Mutating a nanobody against ABRACL

The target is the Costars family protein ABRACL: MVLVSHPSRSSNVLRSAAPATERKRSASEKMNVEHEITLLVDEIRRLGSKNADGKTSVKFGVLFNDDKCANLFEALVGTLKAAKRKKIITFNGELLLQGVHDNVDVILLQE

The starting nanobody, numbered sequentially like the target: DVQLVESGGGSVQAGGSLRLSCAASGRDFRELGIAWFRQAPGKEREFVVAIDVADGDTSYADSVKGRFTISVDNAKDTVYLQMNSLKPEDTAVYYCAAFFLRGGWTVNFDYWGLGTQVTVSS

Modelled complex:
């Protein structure tokens, strides 16, 4: 099975951020990483389950392949790294890449 | 609009070392991620290692952890792969690829070098 060219059907992505709020676009582009981390935590809780240590855990591949997540985040890699640096989540390693790290656990550290 | 040139391949005995280079041009080097993949004859291409050039964060395949080390020379826009304790199963064509970190979810390896051969004799 080769590298996945799964959605090559179209470069598909209408810049996820194409909502209509035109004049506030600059301000929403300042939207801080804290908001994206809050969204990430919600999605980890939605898609994950309790592990043996009692913490909510989800595979990176489950996050990546989830349709809601794919349209929700513009910078998942950056959001994951920021959330780890703030000790909100943890995962083994420093950099998670699609198709490579799908089986790495992303673990929620806050309840 | 990114060009990548690998070098440093060759033949070594098992237990030996090689250092591969991946020189990048065409875009601001610090915006890139650089990854190494390898492909042995008759096998699918597999991930070896990646680095986020801006902050040095890395990810290594389990099969190379502790033996391979990736590093960056920002003055030369070059990424190095130091390969130690080489084994015959490391024999492959090694490719560097570039990706942009902006959209993490859609990490595409759109830019590839032509590859450099590494051969490890038992």
């Amino acid at each position: 099975m080769v590298l996945v060219s799964h959605p090559s059907r179209s470069s598909n992505v209408l810049r996820s951020a194409a909502p209509a709020t035109e004049r506030k676009r600059s301000a929403s582009e300042k939207m801080n990483v804290e908001h994206e981390i809050t969204l990430l935590v919600d999605e980890i809780r939605r898609l994950g389950s309790k592990n043996a240590d009692g913490k909510t855990s989800v595979k990176f591949g489950v996050l990546f392949n989830d349709d809601k997540c794919a349209n929700l985040f513009e910078a998942l890699v950056g959001t994951l790294k920021a959330a780890k640096r703030k000790k909100i989540i943890t995962f083994n390693g420093e950099l998670l890449l699609q198709g490579v790290h799908d089986n790495v656990d992303v673990i929620l550290l806050q309840e | 609009d990114v060009q990548l040139v690998e070098s440093g391949g060759g033949s070594v005995q098992a237990g030996g070392s090689l250092r591969l280079s991946c020189a990048a041009s065409g875009r601001d080097f610090r915006e890139l991620g650089i990854a190494w993949f390898r492909q042995a004859p008759g096998k699918e291409r597999e991930f070896v290692v990646a680095i986020d050039v801006a902050d040095g964060d890395t990810s290594y395949a389990d099969s190379v952890k502790g033996r391979f080390t990736i590093s960056v020379d920002n003055a030369k826009d070059t990424v190095y792969l130091q390969m130690n304790s080489l084994k015959p199963e490391d024999t492959a064509v090694y490719y560097c690829a570039a990706f942009f970190l902006r959209g993490g979810w859609t990490v595409n390896f759109d830019y590839w070098g032509l590859g450099t051969q590494v051969t490890v004799s038992s």

All structures here are model-generated, and the binding effects are predicted from them rather than measured.

Problem: The binder's Ala50 grazes target Leu95 and Leu97, Gly104 grazes Glu74 and Ala75, and Arg102 and Gly103 make no steady contact. What happens with Ala50 to Ile, Arg102 to Glu, Gly103 to Phe and Gly104 to Lys?

Solution: Predicted binding is weaker, and the model cannot place the variant reliably. Replacing two glycines may restrict the CDR3 loop, but the four mutations cannot be judged separately.

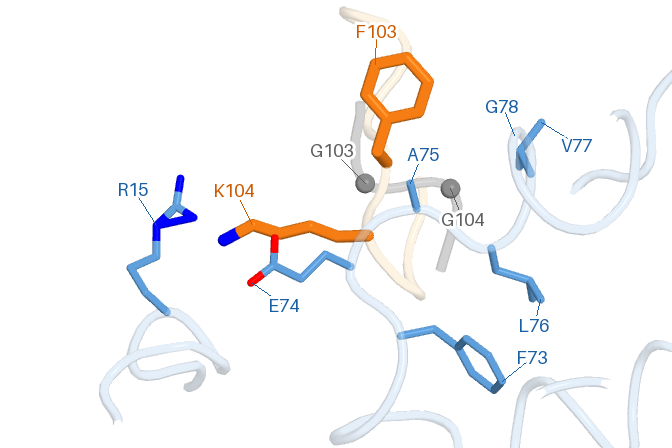
Gly103 to Phe and Gly104 to Lys near target Phe73 to Gly78, with old side chains gray, new ones orange and target residues blue. These views use one predicted model apiece and draw its polar contacts as dashes; a bond that most other predictions lack is treated as absent in the text.

Problem: In CDR2, binder Asp57 forms salt bridges with target Lys81 and Arg85 and lies near Glu94, while Leu101 in CDR3 brushes Leu95. How do Asp57 to Glu and Leu101 to Asp fare?

Solution: The predicted effect is negative, with no dependable pose. Glutamate keeps the charge but reaches farther, and aspartate brings a charge near a hydrophobic leucine. Either could be responsible.

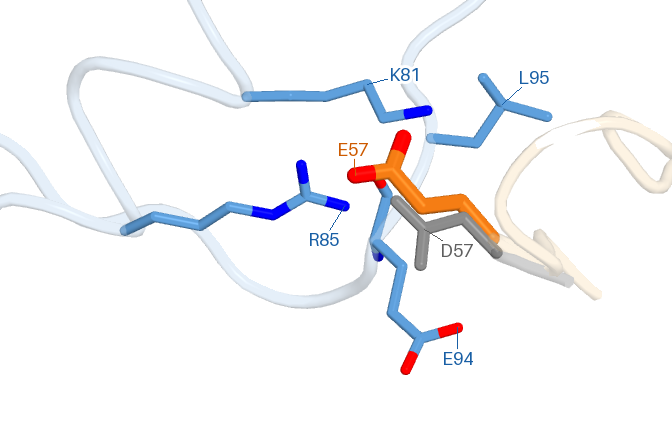
Asp57 to Glu beside target Lys81, Arg85, Glu94 and Leu95.

Problem: Binder Ala50 and Gly104 are small and only skim the target. What about Ala50 to Leu with Gly104 to Ile?

Solution: By the model, this variant is less likely to bind, and its placement is uncertain. A light contact may not mean there is room for more bulk.

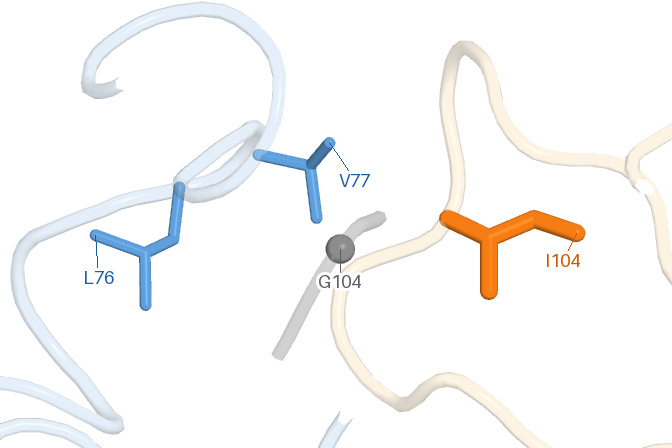
Gly104 to Ile near target Leu76 and Val77.

Problem: Binder Ser59, in CDR2, rests against target Leu95 and hydrogen bonds to its backbone and to His101. What does Ser59 to Phe do?

Solution: Predicted binding is stronger, making this the best design so far. The pose shifts, and the ring lies against target Asn92, Gly93, Leu95, Leu96, His101 and Val104. Covering this partly hydrophobic loop surface apparently outweighs the lost hydrogen bonds.

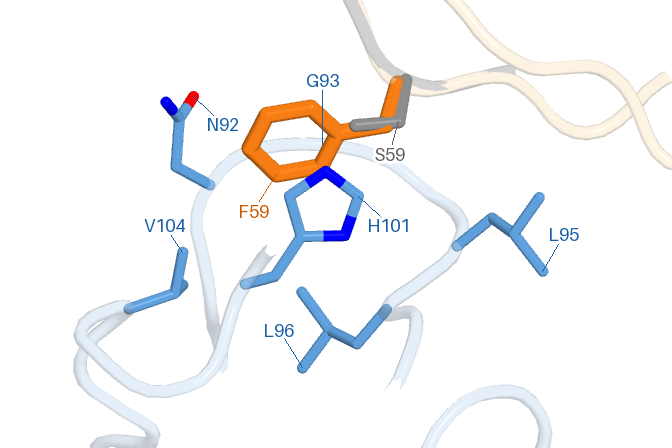
Ser59 to Phe among target Asn92, Gly93, Leu95, Leu96, His101 and Val104.

Problem: Binder Asp55 forms a salt bridge with target Lys81, and Phe59 covers the patch around Leu95. What follows from Asp55 to Tyr and Phe59 to Ile?

Solution: The model predicts weaker binding. Tyr55 only grazes target Arg15, and Ile59 keeps just Leu95 and His101. Binder Asp52 also loses its bridge to Lys81 as the pose moves, so both lost charge pairing and reduced packing may contribute.

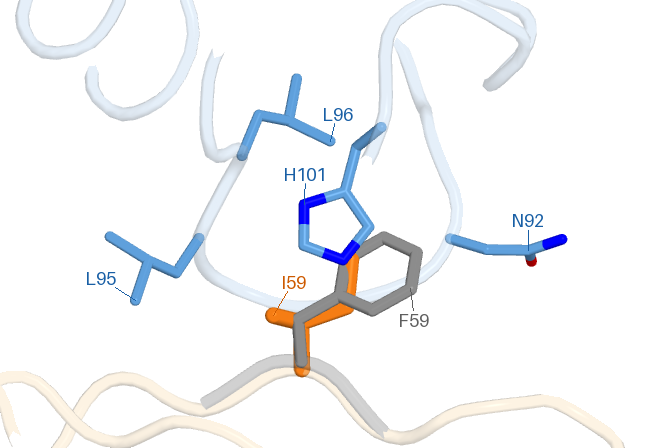
Phe59 to Ile near target Asn92, Leu95, Leu96 and His101.

Problem: With binder Phe59 still on its patch, Leu101 touches target Val77 and Leu95. What if Phe59 to Ile comes with Leu101 to Phe?

Solution: The predicted effect is positive, and both mutations carry forward. Ile59 contacts target Gly93, Leu95 and His101, while Phe101 meets Leu95 and Leu97. Binder Trp105 gains a hydrogen bond to the Glu74 backbone. The new ring may compensate for the smaller residue at 59, and the previous setback cannot simply be blamed on isoleucine.

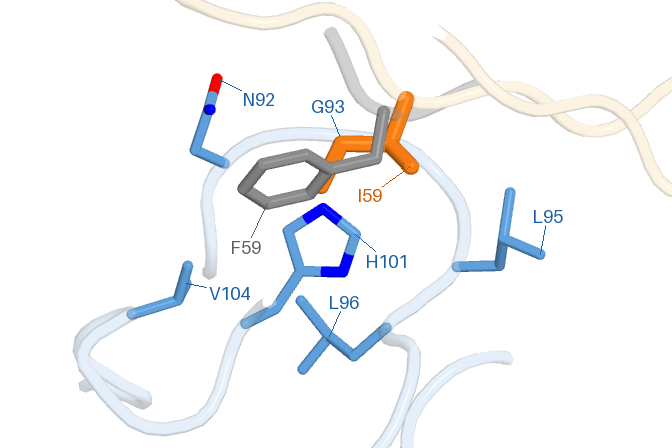
Phe59 to Ile beside target Gly93, Leu95, His101 and their neighbors.

Problem: Binder Gly104 now brushes target Phe64. What is the effect of Gly104 to Ser?

Solution: Predicted binding is about the same, so the best design so far stays. Ser104 grazes target Glu74, and Trp105 loses its bond to that residue's backbone. A small polar side chain seems tolerated here.

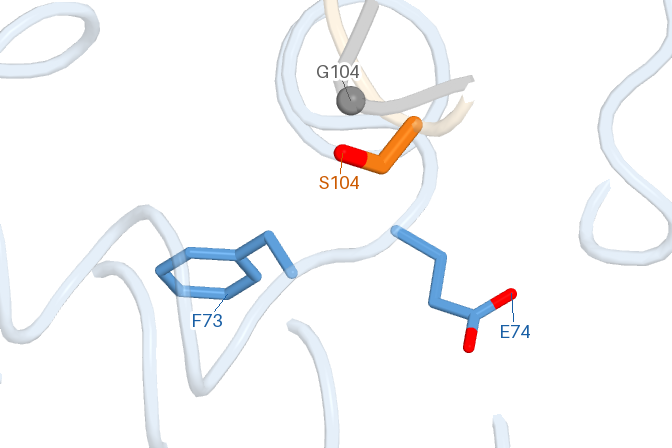
Gly104 to Ser near target Phe73 and Glu74.

Problem: Next to Gly104, binder Trp105 leans on target Phe64 and Leu76 and bonds to the Glu74 backbone. How do Gly104 to Lys and Trp105 to Tyr compare?

Solution: The predicted effect is neutral, and neither is kept. Lys104 skims target Glu74, while Tyr105 makes only faint contact with Arg15. The contacts do not explain the even result, though it suggests the tryptophan is replaceable.

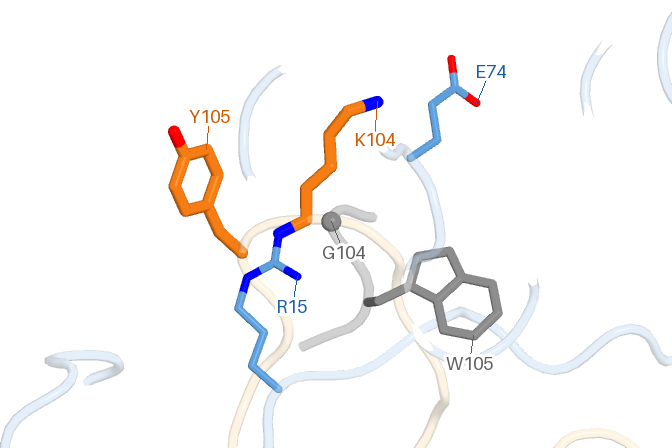
Gly104 to Lys and Trp105 to Tyr with target Arg15 and Glu74.

Problem: Binder Ala50 lightly contacts target Leu95 and Leu97, as Thr106 does Phe64 and Gln98. What comes of Ala50 to Gln and Thr106 to Tyr?

Solution: Predicted binding is much weaker, and no reliable pose emerges. Crowding is plausible at either site. Ile, Leu and Gln at position 50 have all accompanied setbacks, though never as lone mutations.

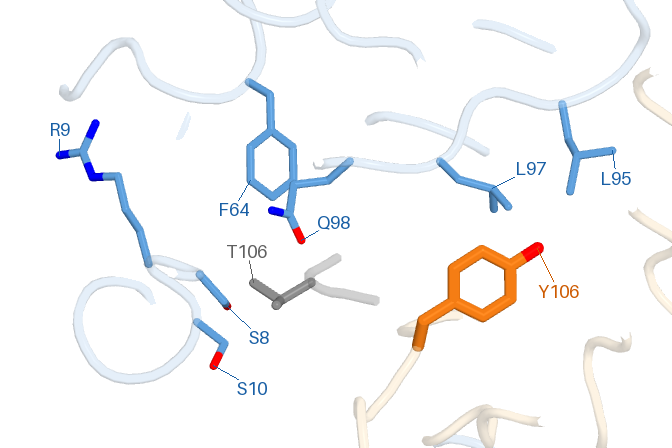
Thr106 to Tyr near target Phe64, Leu95, Leu97 and Gln98.

Problem: Binder Gly56 grazes target Glu94, and Asp57 sits beside that same acid while pairing with Lys81. What do Gly56 to Arg and Asp57 to Trp bring?

Solution: This variant is far less likely to bind, by the model. Arg56 still only grazes Glu94. Trp57 lies against target Lys81, Arg85 and Glu94 but cannot form a salt bridge. Losing that bridge, or the flexibility of glycine, probably costs more than the added surface returns.

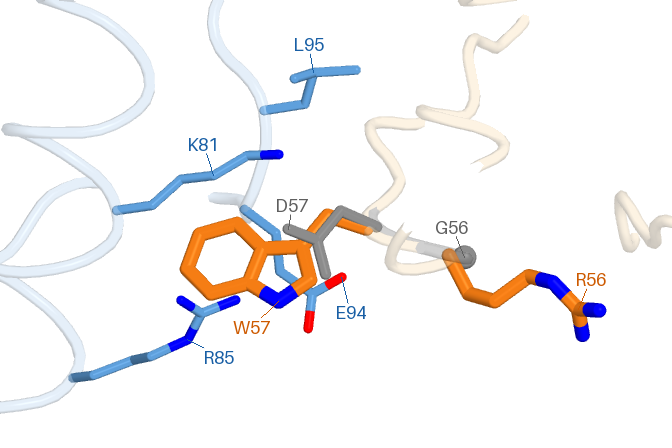
Gly56 to Arg and Asp57 to Trp by target Lys81, Arg85, Glu94 and Leu95.

Problem: Binder Ile59 touches target Gly93, Leu95 and His101, and Thr106 skims Phe64 and Gln98. What about Ile59 to Phe with Thr106 to Ser?

Solution: Predicted binding strengthens, and this becomes the best design so far. Phe59 recovers target Asn92, Leu96 and Val104, Ser106 settles against Phe64, and Trp105 shifts onto Phe60, Leu80 and Lys81. Broader hydrophobic contact may explain the gain, though the credit cannot be divided.

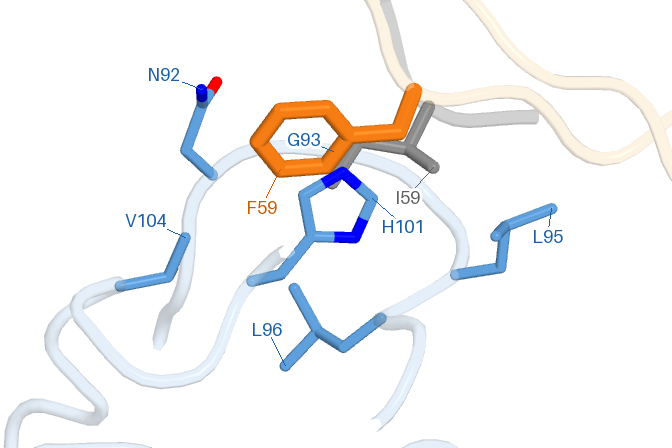
Ile59 to Phe among target Asn92, Gly93, Leu95, Leu96, His101 and Val104.

Problem: Binder Asp55 pairs with target Lys81, and Phe109 rests on Val100. How does the design respond to Asp55 to Gln and Phe109 to His?

Solution: The predicted effect is negative. Gln55 offers Lys81 a neutral hydrogen bond, His109 finds no steady partner, and Trp105 loses its newest contacts. Giving up charge attraction and making a hydrophobic contact more polar could each hurt.

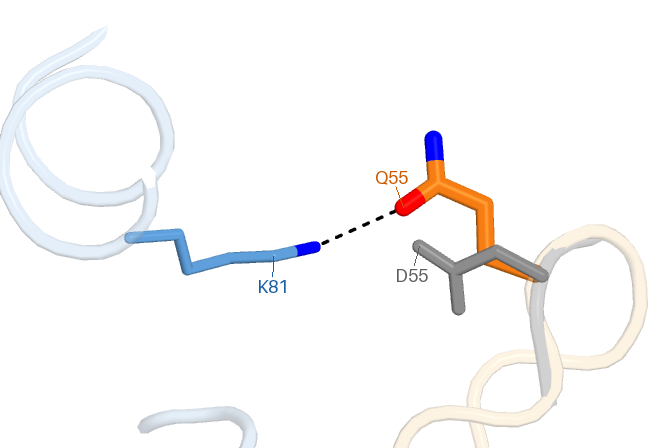
Asp55 to Gln beside target Lys81.

Problem: Binder Phe101 touches target Leu97, Gly103 has no steady partner, and Gly104 grazes Val77. Trp105 nestles among residues including Phe60, Val77, Leu80 and Phe91, and its backbone bonds to that of Gln98. What happens with Phe101 to Tyr, Gly103 to Pro, Gly104 to Ser and Trp105 to Gly?

Solution: The model rates this variant more likely to bind, and all four mutations are kept. Tyr101 hydrogen bonds to target Lys81. Pro103 meets Ala75 and makes backbone hydrogen bonds with Val77 and Gly78, Ser104 lightly touches that region, and Gly105 retains the Gln98 bond. Proline may stiffen the loop while glycine lets it fit closely, together making up for the tryptophan's lost packing.

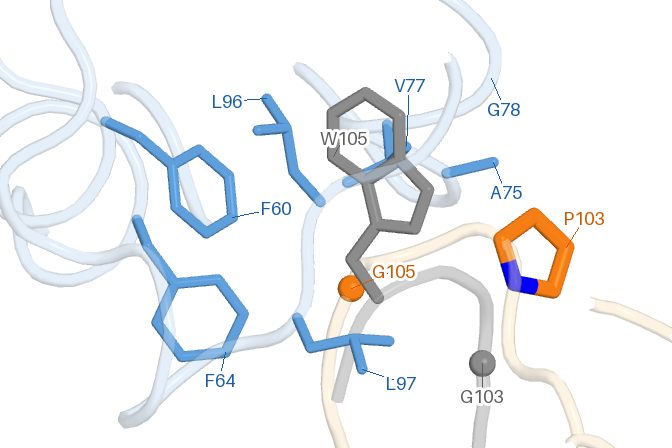
Gly103 to Pro and Trp105 to Gly near target Phe60, Phe64, Ala75, Val77 and Gly78.

Problem: Binder Phe59 covers the Leu95 patch, and Gly105 bonds to the target's Gln98 backbone. What results from Phe59 to Tyr and Gly105 to His?

Solution: Binding is predicted to weaken. Tyr59 keeps the same neighbors, but His105 makes only glancing contacts, and the backbone bonds to target Gln98, Val77 and Gly78 disappear. This points toward histidine disturbing the reshaped loop, although tyrosine is not cleared.

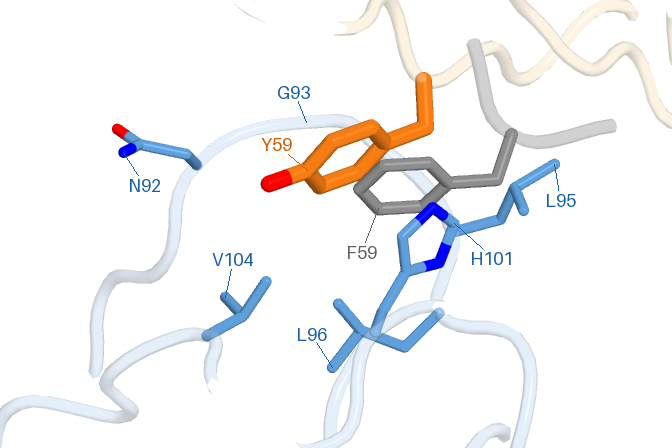
Phe59 to Tyr among target Asn92, Gly93, Leu95, Leu96, His101 and Val104.

Problem: Binder Asp55 still bridges to target Lys81, while Ser104 brushes Phe64 and the stretch from Glu74 to Val77. How do Asp55 to Trp and Ser104 to Ala fare?

Solution: The predicted effect is strongly negative, with no trustworthy pose. Position 104 has tolerated other changes, so trading the salt bridge for a bulky ring is the likelier cause.

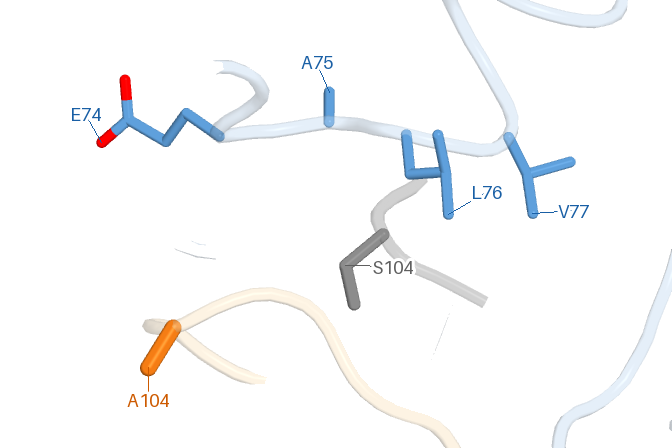
Ser104 to Ala near target Glu74, Ala75, Leu76 and Val77.

Problem: Binder Asp52 grazes target Leu95, Phe59 covers its patch, Phe100 has no steady contact, and Tyr101 bonds to Lys81. What about Asp52 to Glu, Phe59 to Ser, Phe100 to Thr and Tyr101 to Met?

Solution: Predicted binding is weaker. Glu52 touches target Leu95, Ser59 bonds to the Glu94 and Leu95 backbone, Thr100 has no steady partner, and Met101 meets Leu97. The lost ring at 59 probably matters, as may Lys81 losing both Tyr101 and Asp55.

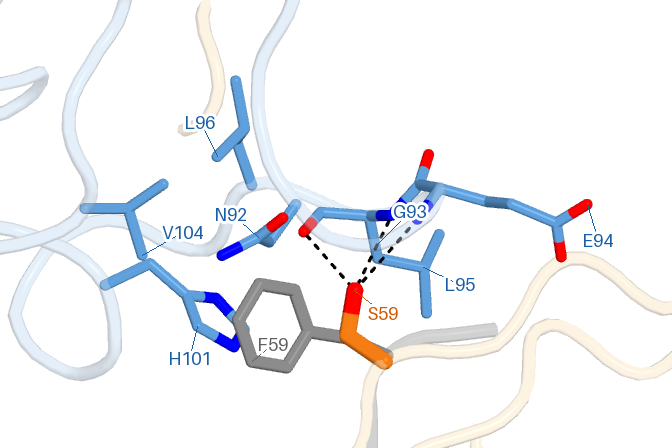
Phe59 to Ser near target Glu94, Leu95, His101 and their neighbors.

The overall best design carries Ser59 to Phe, Leu101 to Tyr, Gly103 to Pro, Gly104 to Ser, Trp105 to Gly and Thr106 to Ser. Its modelled interface is confident, and its predicted binding is much stronger than the starting nanobody's.

Its sequence is: DVQLVESGGGSVQAGGSLRLSCAASGRDFRELGIAWFRQAPGKEREFVVAIDVADGDTFYADSVKGRFTISVDNAKDTVYLQMNSLKPEDTAVYYCAAFFYRPSGSVNFDYWGLGTQVTVSS

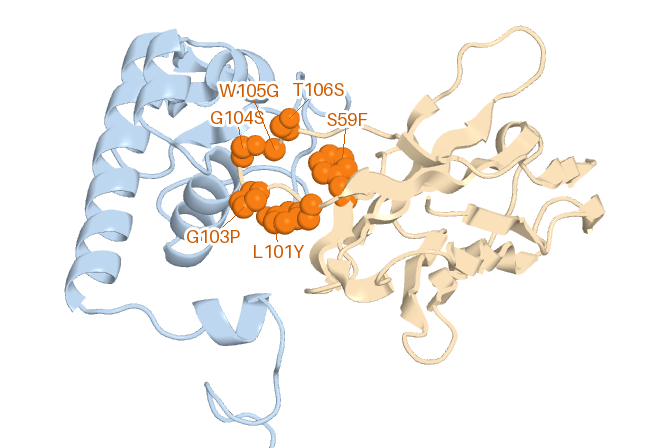
The final complex, with the target pale blue, the binder pale orange and side chains that differ from the start as orange spheres.

The predictions favor hydrophobic cover for the target's loop from Asn92 to Val104. Phenylalanine at binder position 59 has the clearest support, since it helped as a lone mutation. Binder Phe99 and Val107 cover target Leu97, while Phe47 and Phe109 cover Val100. Target Lys81 appears to want acidic or hydrogen-bonding partners, supplied by Asp55, Asp57 and Tyr101, and binder Thr58 anchors to neighboring Glu94.

In CDR3, the model favors a close backbone fit, with Pro103 against target Val77 and Gly78, Gly105 against Gln98, and a small Ser106 against Phe64. It argues against enlarging binder Ala50, replacing Asp55 or Asp57, or adding bulk at 105 once the loop has this shape, though each warning comes from variants with several mutations.